Reshaping a minibinder against a Thermotogaceae nitrilase

The starting design is a 65-residue minibinder with three helices, the first two of which lie against a nitrilase from Thermotogaceae.

Starting design: SMTPTEKLKEILEIVEEDDYAEDEYEESIEFMEDAKEVANKKDRKIIEKILKVLKEKLKRVREAQ

Target, possibly one domain of the enzyme: MNPFSVRFWKLLRGLPPSRKRSEPNNVVRAAVLQLEYDPSLRNGRVFADFFLSILSKISSFMPHVVVFPALTDLFFVNGIWSLPFFKRFPKNGLGIPDPVTQQCEWFMAEVSRKMNCVVAFGTVHGLKLCGQGRFIAEKRVLVKDRGLALVPKRWLTNSEFLSSLVEDGIRIVVTPTSGSNVYNEWDDKYHFWSHAQMVGYYSLKATLVGKVARNRLKDKACVCGPIPITQNHDGYIVRNESLEGSAVLLAELDMEKLENFLTEQRNKFNSLIQ

Co-folded model of the target and the binder:
Amino acid sequence: MNPFSVRFWKLLRGLPPSRKRSEPNNVVRAAVLQLEYDPSLRNGRVFADFFLSILSKISSFMPHVVVFPALTDLFFVNGIWSLPFFKRFPKNGLGIPDPVTQQCEWFMAEVSRKMNCVVAFGTVHGLKLCGQGRFIAEKRVLVKDRGLALVPKRWLTNSEFLSSLVEDGIRIVVTPTSGSNVYNEWDDKYHFWSHAQMVGYYSLKATLVGKVARNRLKDKACVCGPIPITQNHDGYIVRNESLEGSAVLLAELDMEKLENFLTEQRNKFNSLIQ
Amino acid sequence: SMTPTEKLKEILEIVEEDDYAEDEYEESIEFMEDAKEVANKKDRKIIEKILKVLKEKLKRVREAQ
């Protein structure tokens, strides 16, 4: 075993074993993360406690899908590579050595295996999807017989592309992303809220906030769906209230309500062209 | 990119040259003890050398207080 992976193995051993889920077949359980990066977290023990706390909350929910932010490998720098002798090693770009990114990727695959779930996350190598300890190159997978697709933020304004996903059976769209120095609520709604309404899918937004390089990133993680099938009729199943800090958003996605919405939209269209 | 063995050898040189705070030594020793448990025979020998240096320097830092 790689000796530099030992602390991540200890984290994984601290998780409860996967258990058989007993929820109705029409429900997909999702955990969606807002994570705050703080470069002052230099201690590997603080890193381990941070992730163990998050993974314990997620594990007890027994999710089918977990969505981490873009640049989640950044957190792994502070864990292992914060030790003083690692400071002498060369750093490029955001200061993330390639072995750290590879370690994050390995860790997320192991989470998907241990918790028996689909994991979406981002690194400096781009957005990745994994399940059962394996990476999914097509960035699409079935979750309880429903299509899930990993879609970058920049594609969430392309109506034709998103419509083609739903026509292909996609019902859940997951997007690891990061914030910016200025939170633009209209930009957020345009990407994550508006097309979920117009096209008909559940949209899962995980985001990175906090101090990254010389920026203070602000954003809100959320889970969106069509207005009529959300409890408060506002298109949000859950939305974080703060532009700062870490949060674990937990959601139960009613897939039957979504199918009924899509059928009703199709029936309205058919009656218009009679 | 560097193998784990090459990184350990470089770390040994670095810890011999540099001085750290008490808590930095304590954390570094804990990491290297954990890494020793999973290392192959060759790498374990390098880790033991690193641990010897870290423990000696920690003792000196504690005595200076």

The binder's Leu8, Ile11, Phe31 and Met32 cover a hydrophobic patch around target Phe4, Phe85 and Phe89. At the rim, acidic binder side chains pair with basic target residues, including Lys10 and Arg88. All structures and outcomes here are a model's predictions, plausible but untested by experiment. Each variant carries substitutions in the binder and is compared with the baseline, the best design so far.

1. Binder Ile11 nestles among target Phe4, Phe85, Phe86 and Phe89. Would swapping the baseline for p.Ile11Glu improve our hit? Result: No, a predicted setback. The variant has no reliable placement on the target, probably because burying a carboxylate among aromatic rings is costly.

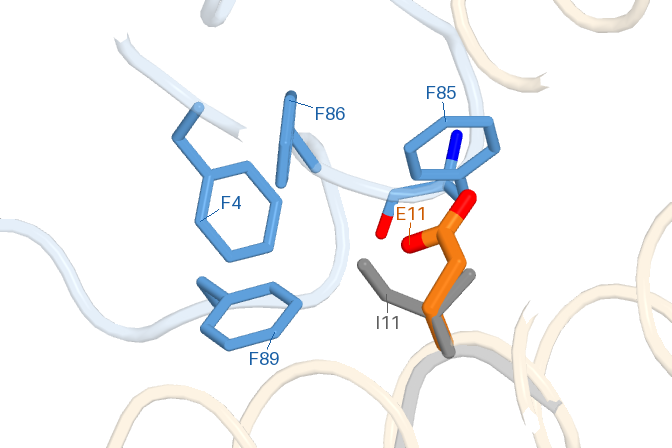
p.Ile11Glu, overlaid on the earlier pose, near target Phe4, Phe85, Phe86 and Phe89, with the old side chain gray, the new orange and target residues blue. In every panel, a dashed line is a polar contact in that particular model; a bond that most other predictions lack is treated as absent in the text.

2. Binder Phe31 touches target Phe4, Arg7 and Leu83, while Asp34 meets target Val6 and pairs with Lys10. Is p.Phe31Gly with p.Asp34Tyr a help, a hindrance or neither? Result: A predicted hindrance. No convincing complex emerges. Losing either the ring or the salt bridge could be responsible.

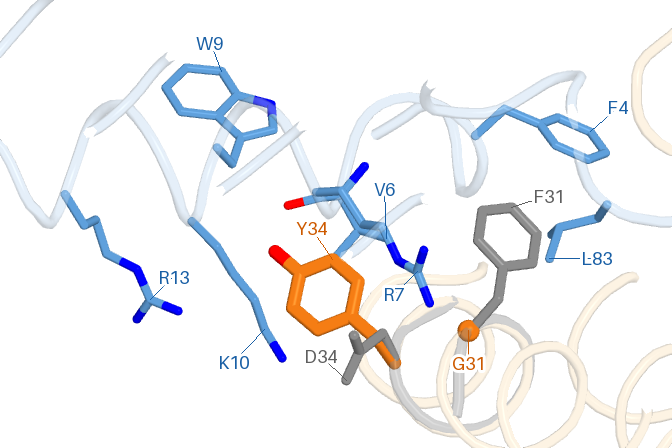
p.Phe31Gly and p.Asp34Tyr, overlaid on the earlier pose, near target Phe4, Val6, Arg7, Lys10 and Leu83.

3. Binder Pro4, early in the first helix, rests on target Phe4. Should I prioritize p.Pro4Val? Result: Yes; predicted binding rises, and this becomes the baseline. Valine keeps that contact and adds target Pro3, suggesting that its branched side chain fits this nonpolar corner better.

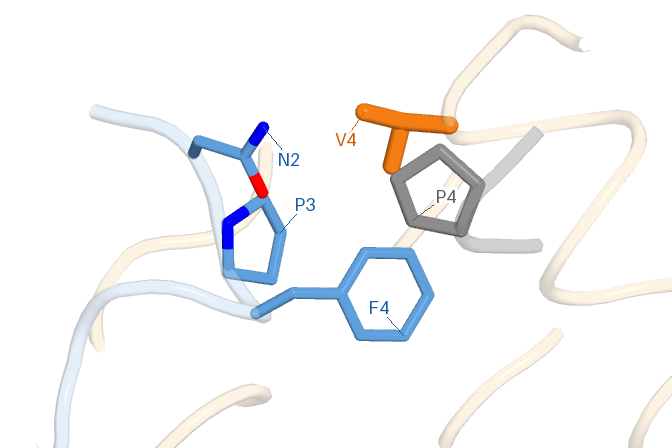
p.Pro4Val beside target Asn2, Pro3 and Phe4.

4. Binder Ile11 sits in the aromatic patch, Glu17 and Glu30 pair with target Arg88 and Arg7 respectively, and Ala39 grazes target Pro3. Would p.Ile11Val, p.Glu17Trp, p.Glu30Met and p.Ala39Phe together improve our hit? Result: No, a large predicted setback. The binding arrangement becomes uncertain. Thinner central packing, lost charge pairs and crowding may each contribute.

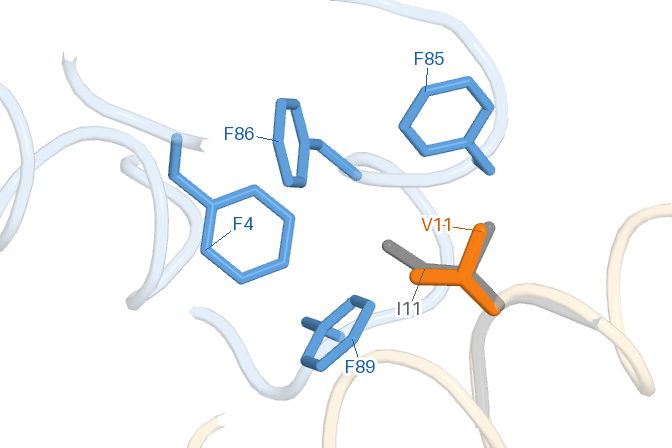
p.Ile11Val, overlaid on the earlier pose, near target Phe4, Phe85, Phe86 and Phe89.

5. Binder Ser28, in the second helix, lies against target Phe85. Is p.Ser28Tyr a help, a hindrance or neither? Result: A major hindrance in the model. No dependable pose appears, perhaps because this spot has too little room for a ring.

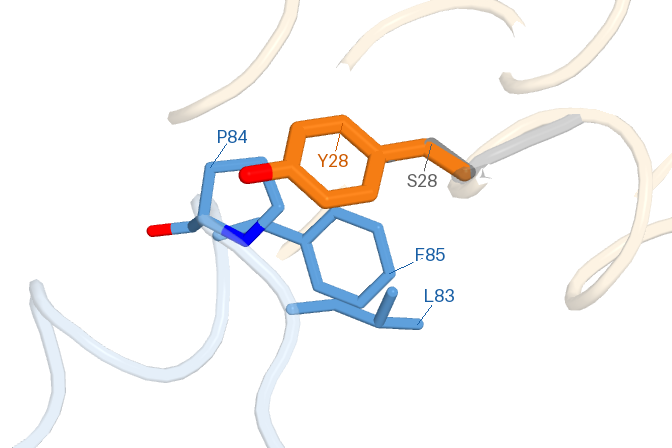
p.Ser28Tyr, overlaid on the earlier pose, near target Leu83, Pro84 and Phe85.

6. Binder Lys7 touches target Phe4 and hydrogen-bonds to Gln102, while the binder's loop residue Tyr20 meets target Pro84. Should I prioritize p.Lys7Glu with p.Tyr20Leu? Result: No; predicted binding falls sharply. The binder's placement is unresolved. An acid may suit the aromatic patch poorly, or the loop may need its ring.

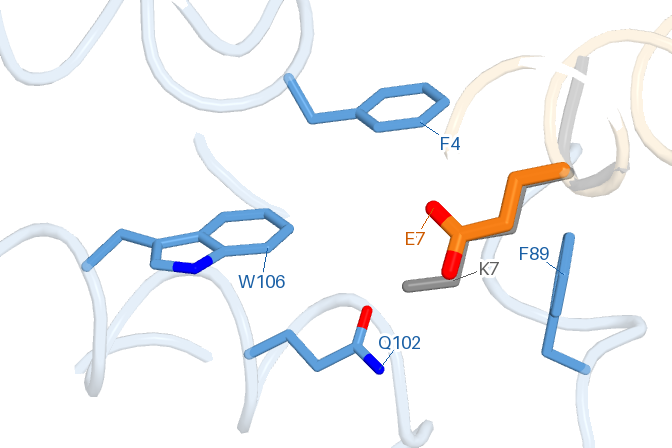
p.Lys7Glu, overlaid on the earlier pose, near target Phe4, Phe89, Gln102 and Trp106.

7. Binder Val4 covers target Pro3 and Phe4, and Asp18 forms a salt bridge with target Arg88. Would p.Val4Asn with p.Asp18Gln improve on the baseline? Result: No, a computed setback. The model cannot place it reliably. A polar amide in the nonpolar corner is one possible cause, the lost charge another.

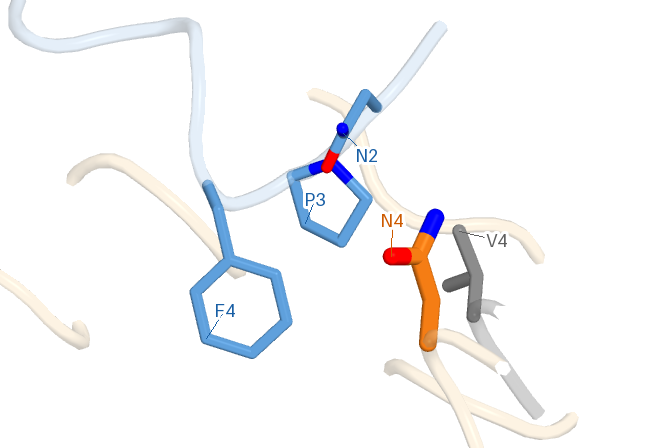
p.Val4Asn beside target Asn2, Pro3 and Phe4.

8. Binder Glu13, in the first helix, and Ala21, in the following loop, make no lasting target contact. Is p.Glu13Lys with p.Ala21Ser a help, a hindrance or neither? Result: A predicted help, and both join the baseline. Neither new residue steadily touches the target, so contacts do not explain the gain.

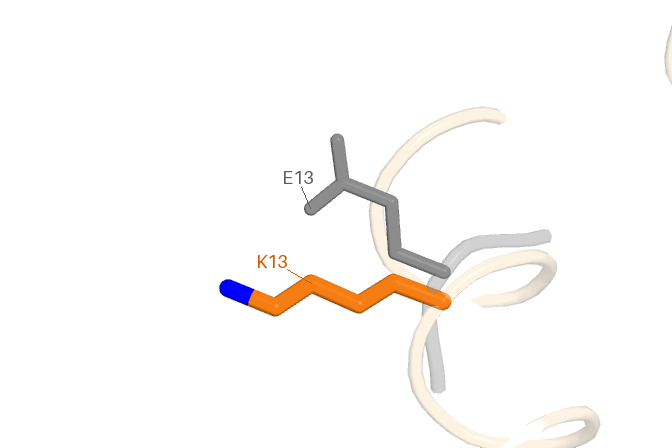
p.Glu13Lys, with no target residue close enough to draw.

9. Binder Lys7 now touches target Phe4 and Phe89 and hydrogen-bonds to Gln102, while Asp18 pairs with target Arg88. Should I prioritize p.Lys7Leu with p.Asp18Thr? Result: No; predicted binding falls. Leucine adds target Pro99 and Trp106, and threonine hydrogen-bonds to target Arg88. However, binder positions 17 and 18 both lose their salt bridges to that arginine, which may outweigh the added packing here.

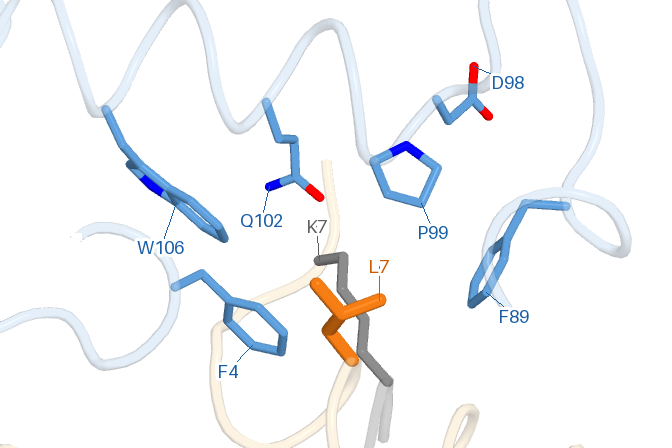
p.Lys7Leu near target Phe4, Phe89, Pro99, Gln102 and Trp106.

10. Binder Leu8 leans on target Phe4, and Tyr20 on target Pro84. Would switching to p.Leu8Tyr with p.Tyr20Lys improve our hit? Result: No, a severe predicted setback. No clear docking emerges. Tyrosine may crowd the central patch, while lysine offers the proline no flat ring to rest against.

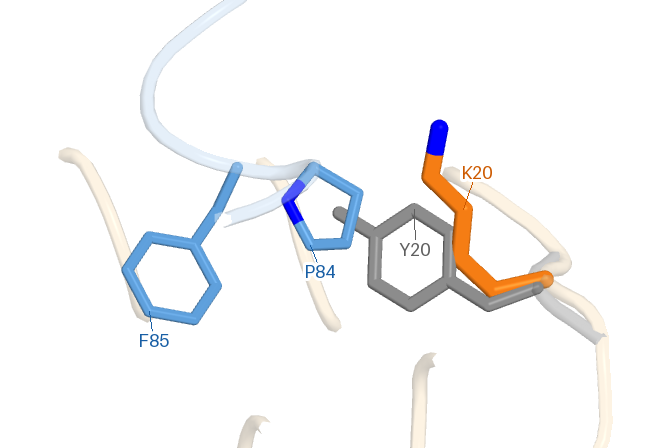
p.Tyr20Lys, overlaid on the earlier pose, near target Pro84 and Phe85.

11. Binder Lys7 still contacts target Phe4, Phe89 and Gln102. Is p.Lys7Leu alone a help, a hindrance or neither? Result: Neither, really, in the model, so the baseline stands. Leucine gains target Pro99 but gives up the side-chain hydrogen bond, apparently an even trade. This points to p.Asp18Thr as the liability in variant 9's setting.

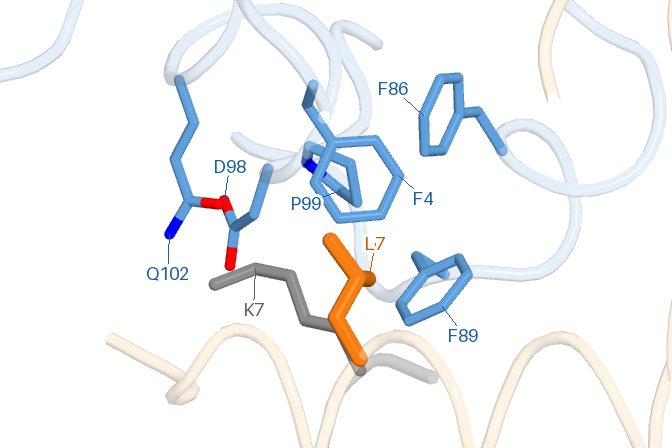
p.Lys7Leu near target Phe4, Phe86, Phe89, Pro99 and Gln102.

12. Binder Leu8 contacts target Phe4, and Glu24 contacts target Pro84. Should I prioritize p.Leu8Asn with p.Glu24Leu? Result: No; expected binding drops steeply. Both replacements keep the same partners, so contacts alone do not explain it. Asparagine may be too polar for the patch, or the lost negative charge may matter.

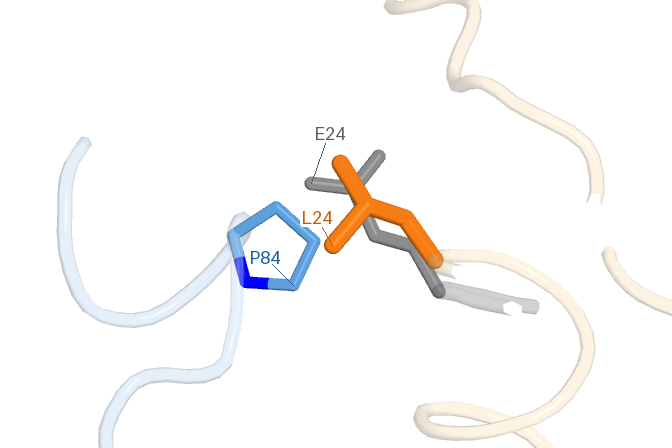
p.Glu24Leu beside target Pro84.

13. Binder Lys7 meets target Phe4, Phe89 and Gln102, and Tyr20 meets target Pro84. Would p.Lys7Leu with p.Tyr20Phe improve our hit? Result: Yes, a predicted improvement, and both are carried forward. Leucine reaches target Phe4, Phe86, Phe89, Pro99 and Trp106, while phenylalanine spans target Pro84, Phe85 and Arg88. The binder's backbone also gains hydrogen bonds to target Gln102 and Arg88. Since leucine alone is neutral, removing the tyrosine hydroxyl seems to tip the balance, perhaps by letting the ring settle into a less polar spot.

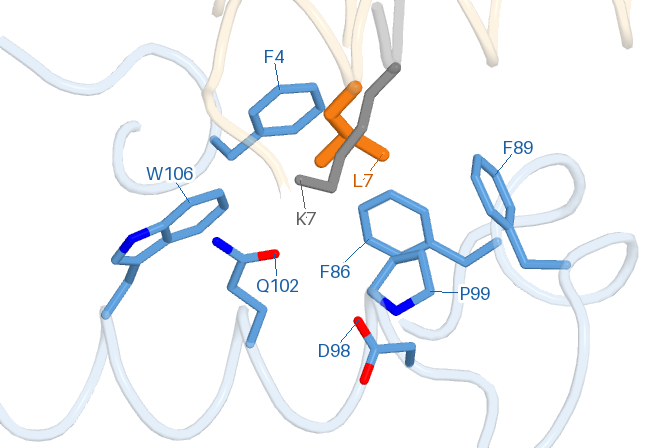
p.Lys7Leu near target Phe4, Phe86, Phe89, Pro99 and Trp106.

14. Binder Leu7 fills that hydrophobic site, and Met32 touches target Phe85. Is p.Leu7Ile with p.Met32Phe a help, a hindrance or neither? Result: A computed hindrance. Phenylalanine adds target Leu83, but isoleucine retains only target Phe4. Branching nearer the backbone may fit poorly, or the new ring may shift the binder.

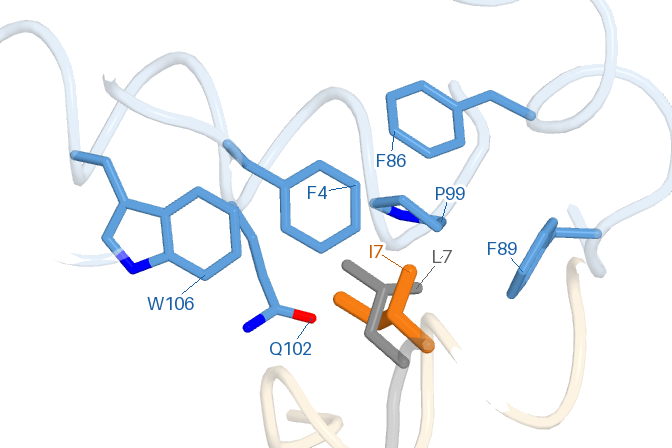
p.Leu7Ile near target Phe4, Phe86, Phe89, Pro99 and Trp106.

15. Binder Asp18 pairs with target Arg88, Ser28 and Met32 touch target Phe85, and Val38 covers target Met1, Pro3 and Val6. Should I prioritize combining p.Asp18Leu, p.Ser28Thr, p.Met32Gln and p.Val38Ile? Result: No; predicted binding falls greatly. No trustworthy pose remains. Disturbed packing around target Phe85 is plausible, but no single substitution can be blamed.

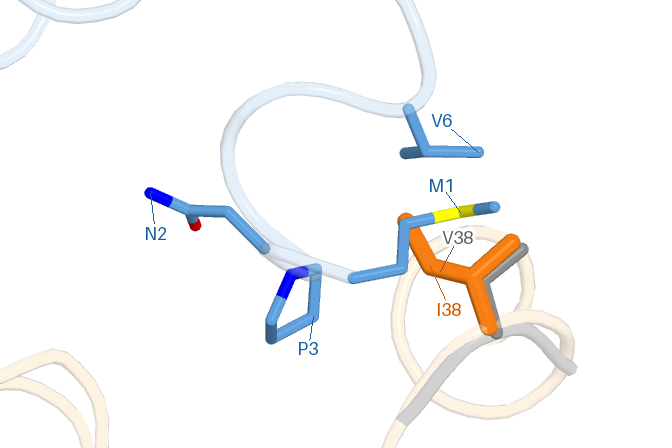
p.Val38Ile, overlaid on the earlier pose, near target Met1, Asn2, Pro3 and Val6.

16. Binder Glu10 touches target Phe89 and Asp18 pairs with target Arg88, while binder Thr5 and Ala64 lack steady target contacts. Would p.Thr5Arg, p.Glu10Arg, p.Asp18Thr and p.Ala64Glu together improve our hit? Result: Yes, a predicted improvement, and all four enter the baseline. Binder Arg10 lies against target Phe89 and Thr18 against target Arg88, while the other two still have no steady partner. Arginine may suit the aromatic ring better than glutamate does, though the credit cannot be divided. Threonine at 18 appears tolerable in this changed setting.

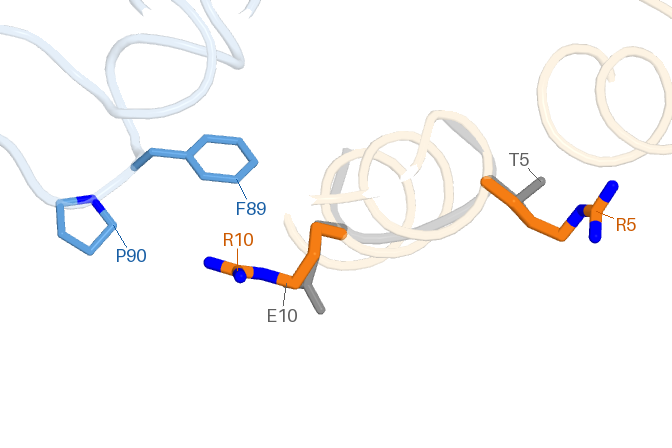
p.Glu10Arg and p.Thr5Arg with target Phe89 and Pro90.

17. Binder Phe20 spans target Pro84, Phe85 and Arg88, while Asp34 touches target Val6 and pairs with Lys10. Is p.Phe20Thr with p.Asp34Met a help, a hindrance or neither? Result: A large predicted hindrance. The complex is poorly defined, possibly because ring packing and a salt bridge disappear together.

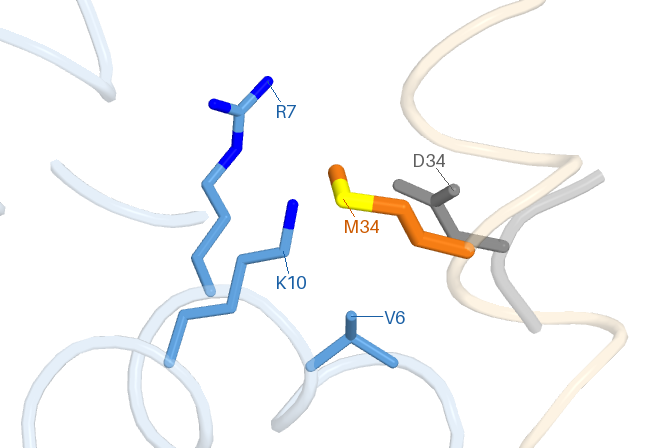
p.Asp34Met near target Val6, Arg7 and Lys10.

18. Binder Leu8 and Ile11 occupy the aromatic patch, Glu24 touches target Pro84 and pairs with Arg88, and Asp43 brushes target Pro3. Should I prioritize combining p.Leu8Arg, p.Ile11Met, p.Glu24Asp and p.Asp43Phe? Result: No; computed binding falls sharply. The model finds no secure fit. A charge buried beside target Phe4 is one suspect among several.

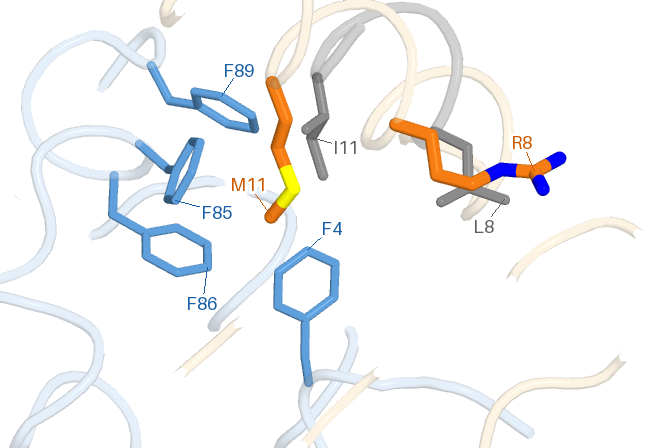
p.Ile11Met and p.Leu8Arg, overlaid on the earlier pose, near target Phe4, Phe85, Phe86 and Phe89.

The best design is variant 16, predicted to be far better than the start and to form a well-defined interface. It carries p.Pro4Val, p.Thr5Arg, p.Lys7Leu, p.Glu10Arg, p.Glu13Lys, p.Asp18Thr, p.Tyr20Phe, p.Ala21Ser and p.Ala64Glu.

Final design: SMTVRELLKRILKIVEETDFSEDEYEESIEFMEDAKEVANKKDRKIIEKILKVLKEKLKRVREEQ

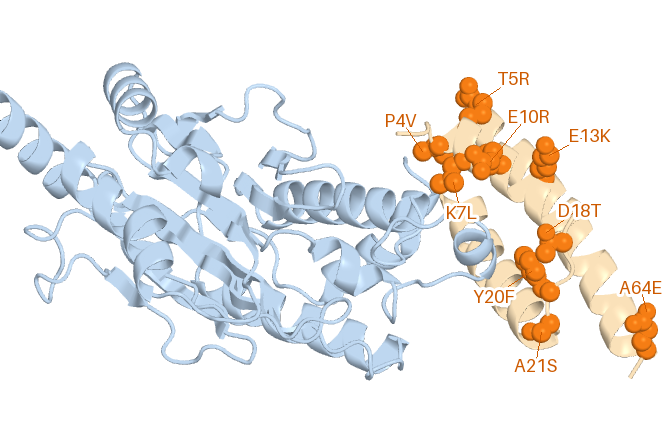
The final complex, with the target pale blue, the binder pale orange and side chains that differ from the start as orange spheres.

The predictions favor a binder that covers target Phe4, Phe85 and Phe89 with well-fitted nonpolar side chains. On the binder, that means aliphatic Val4, Leu7, Leu8 and Ile11, aromatic Phe20 and Phe31, and flexible Met32, with small Ser28 alongside and Val38 over the target's N-terminal residues. At the rim, binder Glu24, Glu30 and Asp34 pair with target Arg88, Arg7 and Lys10 respectively, while the need for an acid at binder position 18 seems to depend on context.

The clearest things to avoid in the binder are an acid at position 11 and a bulky ring at 28, each tested alone. Variants that put polar residues at 4 or 8, or remove the ring at 20 or 31, are also predicted to fare worse, though that evidence comes only from combined substitutions.